# A minibinder on the helices and loop of a DUF1956 protein

The surface we are looking at belongs to a DUF1956 domain-containing protein from Alphaproteobacteria. The binder covers an arginine-rich helical stretch near the N-terminus, together with a short loop and the helices flanking it.

Target sequence: MNETKPSPRDKRPERGDATRDRLLAAAIDVFGRYGFDATTTRALADAAEVNLQAIGYHFGGKEGLYLAAADHIAQSVASHVGTVRDRLEERIAQAAGADGGLSTADAEAMLGDILAALAGLFTSRQSEAWVRFMVREQMAPTEAFERVYTNAMKPILEVVGRLVGHLLDEEPASEHVRLRALSLVGGLLVLRVAQGAVEAHLGWKTFGTRETDAVQHLARELAASVVRERARP

Our 77-residue starting binder: MTLLEELKEVAIPIASLWPGEESQDDQLEQVDDHEDNPDFITENLYQALDIPLDTSDDKERVDELYDELDAIVEKHA

Co-folded model of the target and the binder:
């Protein structure tokens, strides 16, 4: 007793979704490795194992795929820290309506949480391609950089800056607080960027569970150090 | 005819659905570069047919090519 086999035509919606997803993943990797100018639509299609025409159809061409790759990175980064950001904004609103505002301990814990979330992101395997893409973009910024900055980097740096400013009793918009926020995030990011130094100095070839836990512990130590710096006699 | 031979034959009218001689040549080169992988070619051709085209003549032609590709795949299953 044989079941009727589904026609290959019946699989059309699933093929389209898989094609689009494969193209985005390949684009982040290939554009990060070789840059926009050196990458051809054929190289992208072969890397994604898709028909050459899929790039034009799904993304409007190489340029559209490049910007879609940047948007995907931005969305992924933003969603990784969005829970912590939303929790912070809820706590700030509650503190404004309640006694005493946000406590030092709560602000430190929240700073630790967002830095640890960033540490988890930066040590993840998927972030390697994202960071490579973004290092190239920071060296010669295009519209792709503007999308990632506006939609992911800026909101993250502003949240970190609000917490740092609270802990230091300084304005979040001050140059000092903005510089401190860049330094905290950058200090975690460097571990993905400087892979050669990480391997040579730490002996870490990859970020497994142990290495990721160590970086997340460092992230919480960095948050705690901000509290100690504001101590006065 | 072998599966590969039949796939390469149907690839020509499938590629001609697309405007521009360079685009057609690029698609056929992609097929030619994967001759050792008929499963890739089969999926590649279905993906090409999945992409919508603008005219009612194209839709009828696309359906005919789907039927032809389906027949090739079934014959060699």

All structures and binding effects here are inferred by computation, and none has been observed experimentally. Each trial modifies the best design so far and is compared with it. Substitutions always refer to the binder.

## Helix 2 and the target's Gln53

We begin with Gln27→Glu and Val31→Ile, a pair predicted to be tolerated, with no real gain. Both lie in helix 2. Gln27 rests against the target's Gln53, whereas Glu27 hydrogen-bonds to the target's Asn51. The binder's Ser23 loses its bond to Gln53, and position 31 has no steady partner either way. The exchanges may simply cancel, and we keep the starting design.

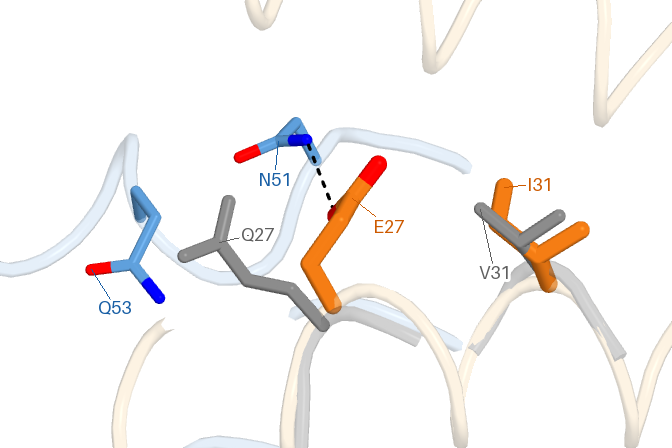
Gln27→Glu and Val31→Ile near the target's Asn51 and Gln53, with old side chains gray, new ones orange and target residues blue. Here and below, any dashes link polar atoms that lie close in one sampled model; the text follows the consensus of the predictions, so the two can differ.

Next, Trp18→Phe with Ser23→Met is predicted to be severely damaging. Trp18, in a loop, leans on the target's Gln53, and Ser23 hydrogen-bonds to it. A smaller ring and the loss of a hydroxyl could weaken that grip, but the variant cannot be placed reliably, so its contacts are unknown.

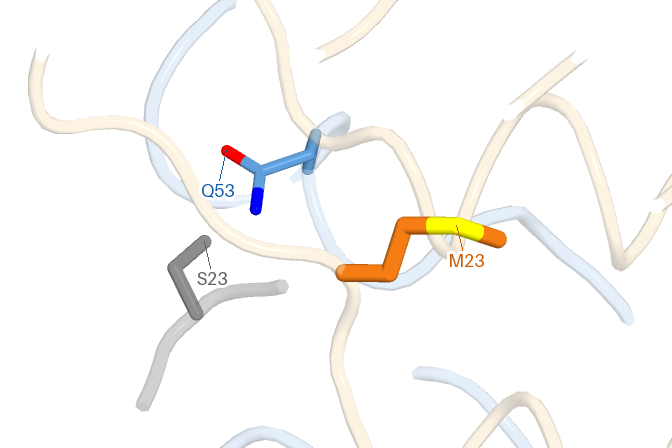
Ser23→Met beside the target's Gln53, with the variant overlaid on the earlier design's pose.

## Helices 3 and 4

Asn44→Arg, Ile51→Arg and Glu74→Ala together are also predicted to be highly damaging. In helix 3, Asn44 hydrogen-bonds to the target's Asn51, and Ile51 lies against its Gln53 and Tyr57. Glu74, in helix 4, only grazes the target's Lys5. No dependable complex emerges, perhaps because long, positive side chains suit neither snug site on an already arginine-rich surface.

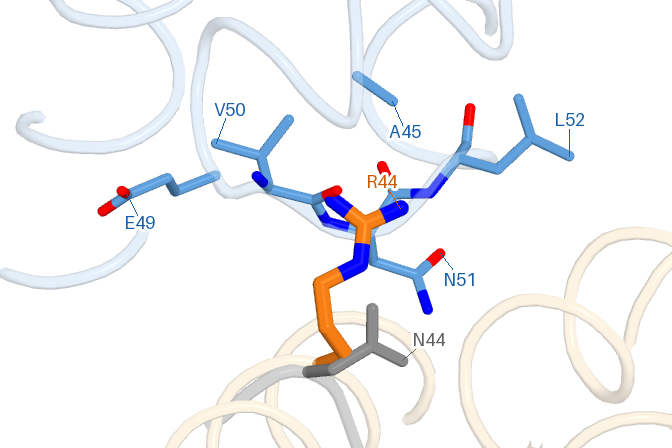
Asn44→Arg overlaid on the earlier pose, near the target's Ala45 and Glu49 through Leu52.

For Phe40→Leu, Asp63→Glu and Glu74→Asp, the prediction is again severe damage, with the binder's position unresolved. The helix 4 acids keep their charge and originally just brush the target's Arg9 and Lys5. Phe40, in helix 3, covers the target's Glu49, so losing its ring is a plausible but unproven cause.

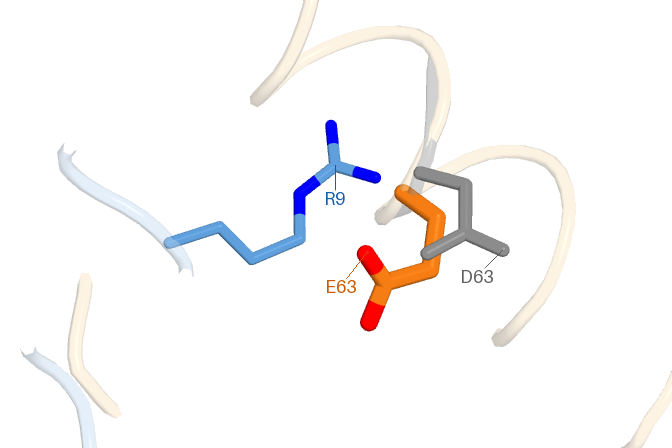
Asp63→Glu and the target's Arg9, with the variant superimposed on the earlier pose.

## Around Gln53 and away from the interface

Combining Ser23→Met with Gln27→Glu is predicted to be strongly damaging. Both original residues touch the target's Gln53, and replacing them leaves no trustworthy pose in which to examine the cause. The starting design still stands.

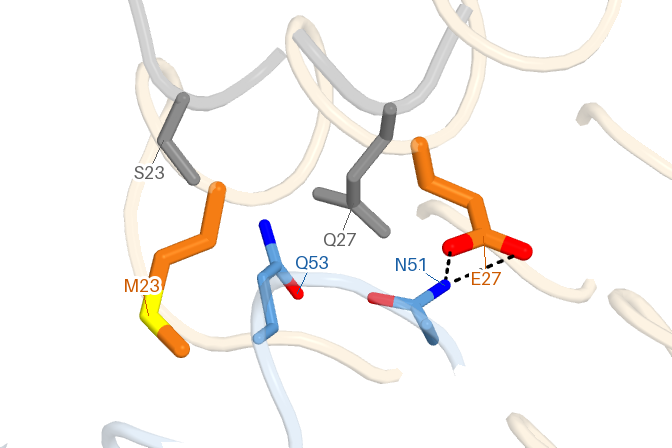
Gln27→Glu and Ser23→Met with the target's Asn51 and Gln53.

Val31→Ile with His76→Tyr is predicted to be advantageous and becomes the best design so far. Neither position, in helices 2 and 4 respectively, touches the target steadily before or after. Contacts do not explain the gain, though an effect on the binder's own fold is conceivable.

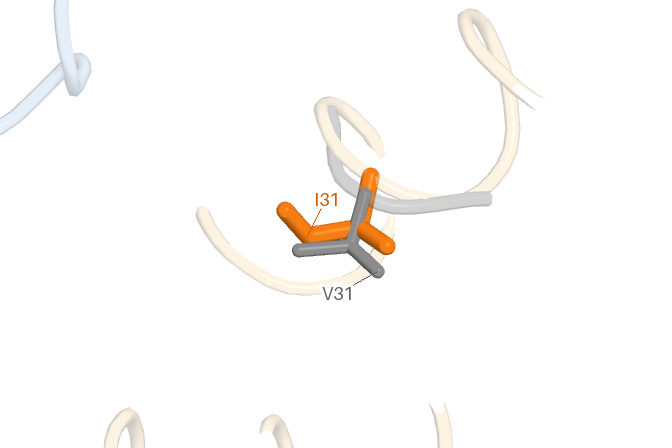
Val31→Ile, with no target residue near enough to be drawn.

On that background come Ser23→Met, Gln27→Glu and Pro52→Leu, predicted to be strongly advantageous. We carry all three forward. Met23 lies against the target's Gln53 and hydrogen-bonds to it through the backbone, while Glu27 bonds to Asn51. In helix 3, Leu52 gives up the proline's contact with the target's Tyr57, but its neighbours gain: Ile51 reaches the target's Ala54, and Leu53 its Arg9. The binder's Trp18 and Tyr66 lose hydrogen bonds, and Asp67 loses a salt bridge.

Notice that the same Met23 and Glu27 fared badly a moment ago. Removing proline may let helix 3 settle differently, but Ile31 and Tyr76 are also present now, so we cannot credit Leu52 alone.

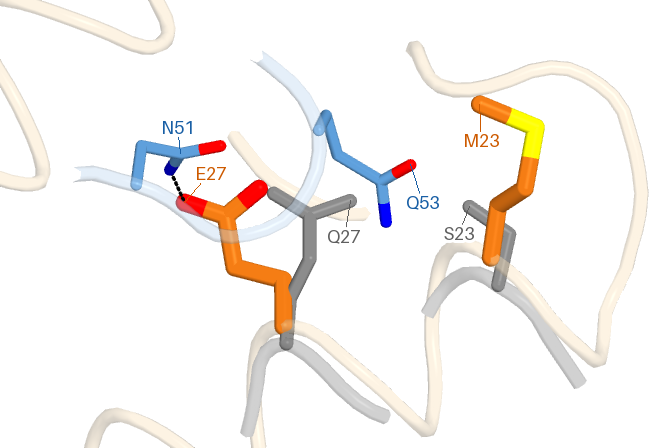
Gln27→Glu and Ser23→Met shown against the target's Asn51 and Gln53.

## The target's central loop and arginines

The pair Asp26→Ser and Gln30→Pro is predicted to be damaging. In helix 2, Gln30 hydrogen-bonds to the target's Asp46 and the backbone of Val50 and Leu52. Proline keeps none of this and tends to distort helices. Ser26 trades contact with the target's Leu52 for a bond to Gln53, and the target's Arg42 switches its salt bridge from the binder's Asp33 to Glu29. The new contacts apparently cannot replace the glutamine's network.

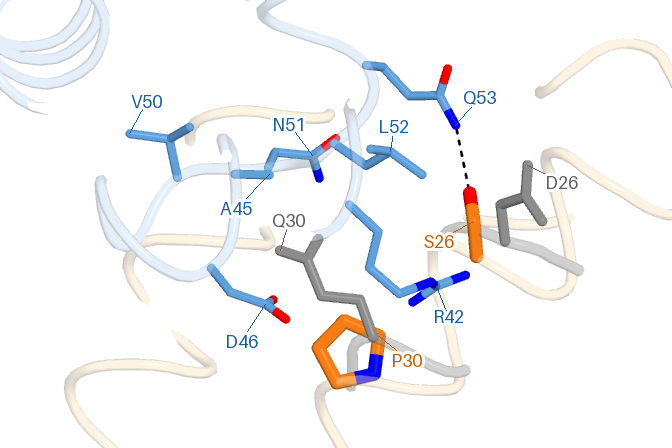
Gln30→Pro and Asp26→Ser among the target's Arg42, Asp46 and Val50 through Gln53.

Severe damage is predicted for Asp33→Gly, Phe40→Gln and Asp50→Ser. Asp33 in helix 2 and Asp50 in helix 3 form salt bridges with the target's Arg42 and Arg15, respectively, and Asp50 also holds Arg12. Removing both charges, along with the ring over Glu49, could explain why the variant finds no convincing placement.

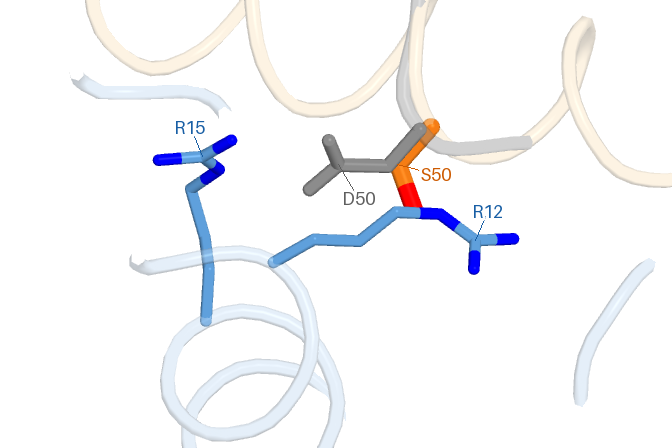
Asp50→Ser laid onto the earlier pose, beside the target's Arg12 and Arg15.

Now take Asn44→Lys and Gln47→Phe, predicted to be very damaging. Both helix 3 amides hydrogen-bond to the target's Asn51, with Gln47 reaching its backbone. Lysine's side chain cannot accept a hydrogen bond, and phenylalanine lacks a polar group. That may be the problem, although the resulting complex is too uncertain to inspect.

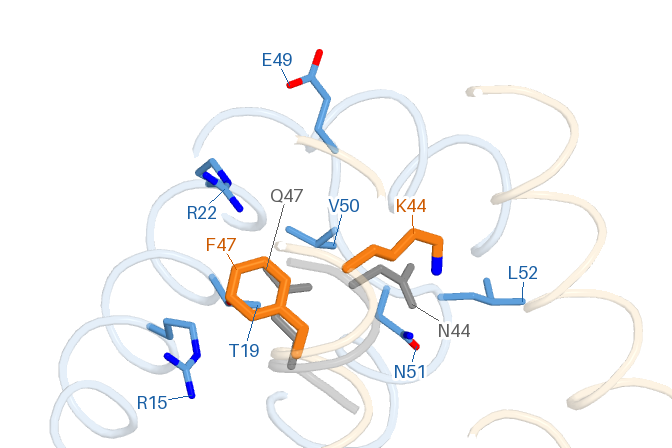
Gln47→Phe and Asn44→Lys near the target's Arg15, Glu49, Val50 and Asn51.

## The Tyr57 patch and its surroundings

Ile51→Phe with Leu53→Asp is predicted to be damaging. The binder's Ile51 sits against the target's Ala54 and Tyr57, and phenylalanine extends this to Asn51, Gln53 and His58. Asp53 forms a salt bridge with the target's Arg12 but loses leucine's contact with Arg9. A wider footprint need not be a better fit: the ring may crowd the site, or leucine's nonpolar surface may be missed.

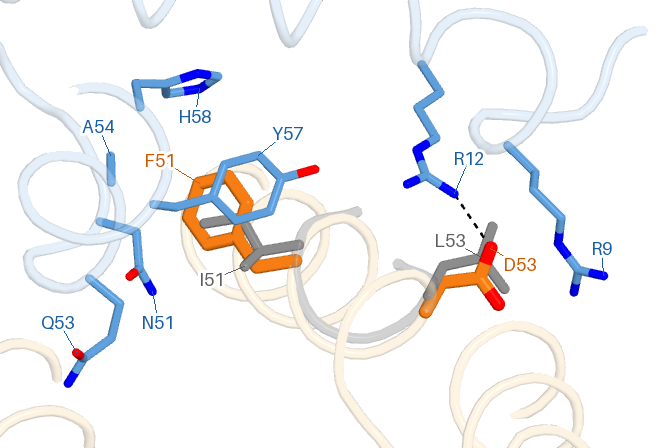
Ile51→Phe and Leu53→Asp with target residues including Arg9, Arg12, Ala54 and Tyr57.

Phe40→Asn, Tyr46→Gln and Ile51→Thr likewise carry a prediction of damage. Each makes a helix 3 side chain smaller and more polar. Asn40 scarcely reaches the target's Glu49, Gln46 keeps Arg15 but loses Pro8, and Thr51 keeps Tyr57 but loses Ala54. The binder's Asn44 also drops its backbone bond to Asn51. Less nonpolar burial is a reasonable explanation.

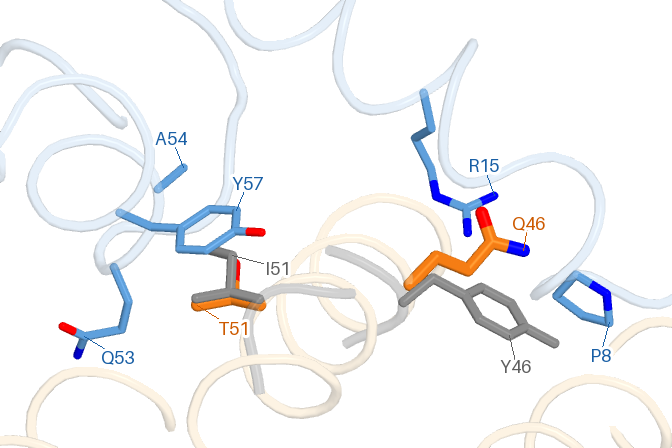
Ile51→Thr and Tyr46→Gln near the target's Pro8, Arg15, Ala54 and Tyr57.

## Both sides of the target's Asn51

With Asp26→Phe, Phe40→Leu and Gln47→Val, the predicted effect is heavily damaging. Phe26 spreads from the target's Leu52 onto Arg42, Ala45, Asp46 and Asn51, while the binder's Gln30 loses its bonds to Asp46 and Leu52. Leu40 still touches Glu49, but Val47 loses Val50 and cannot bond to the Asn51 backbone. The ring seems to displace Gln30, so polar anchors suffer on both helices.

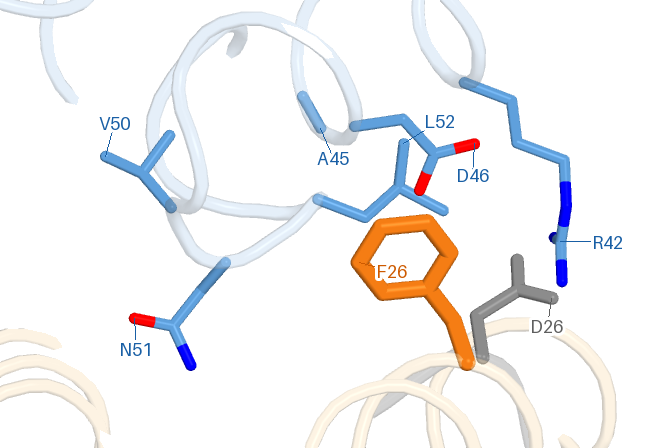
Asp26→Phe among the target's Arg42, Ala45, Asp46, Asn51 and Leu52, with the old binder laid onto the new pose.

Ala48→Leu, Ile51→Tyr and Leu53→Ala, all in helix 3, are predicted to be damaging. Leu48 presses on the target's Asn51 and Gln53, where alanine only skimmed Asn51. Tyr51 spreads as phenylalanine did and adds a hydrogen bond to the target's His58, while Ala53 largely leaves the arginines. The binder's Met23 loses Gln53, and Asn44 loses its backbone bond, suggesting that the added bulk disturbs neighbouring contacts.

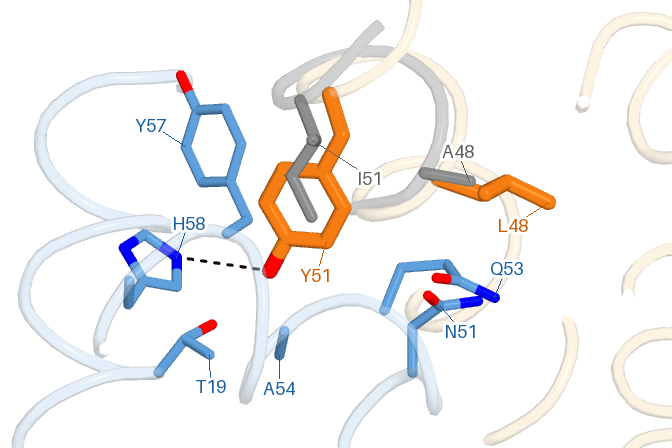
Ile51→Tyr and Ala48→Leu near the target's Asn51, Gln53, Tyr57 and His58.

The prediction for Glu27→Lys, Asn44→Gln and Asp54→Leu is severely damaging. Glu27 and Asn44 hydrogen-bond to the target's Asn51, and Asp54, in helix 3, to Tyr57. Reversing a charge, lengthening an amide and removing a carboxylate could upset these bonds, but no credible arrangement is available to tell us which matters.

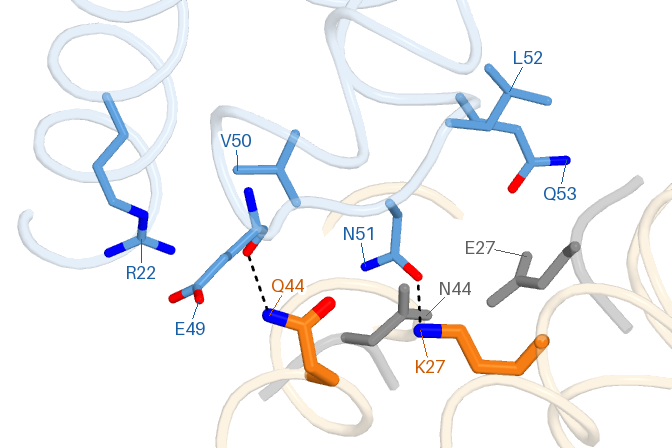
Asn44→Gln and Glu27→Lys near the target's Arg22 and Glu49 through Gln53.

## What this surface asks of a binder

The best design overall carries Ser23→Met, Gln27→Glu, Val31→Ile, Pro52→Leu and His76→Tyr. Its interface is modelled with confidence, and it is predicted to be strongly advantageous over the start.

Final sequence: MTLLEELKEVAIPIASLWPGEEMQDDELEQIDDHEDNPDFITENLYQALDILLDTSDDKERVDELYDELDAIVEKYA

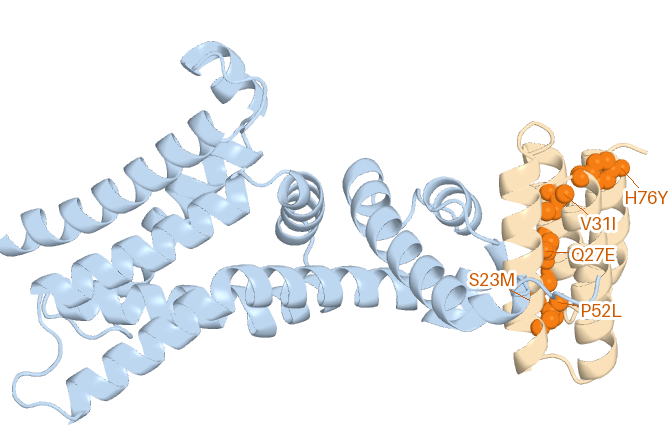
The whole final complex, with the target pale blue, the binder pale orange and side chains that differ from the start as orange spheres.

Because substitutions always come in groups, our lessons about single positions remain inferences. The predictions favor a polar grip on the target's central loop, with the binder's Gln30, Asn44 and Gln47 supplying amides, joined by Glu27. They favor acids at binder positions 33 and 50, facing the target's Arg42 and Arg15.

Around this core, they favor the aromatic Phe40 over the target's Glu49 and Tyr46 over Pro8, and the medium-sized, nonpolar Ile51 and Leu53 against Tyr57 and the arginines. Met23 suits the target's Gln53 only in the company of the other retained substitutions.

The predictions argue against proline at binder position 30, longer or positive side chains at 44, nonpolar ones at 47, and rings at 26 or 51. On this surface, extra contact does not appear to repay the loss of well-placed hydrogen bonds.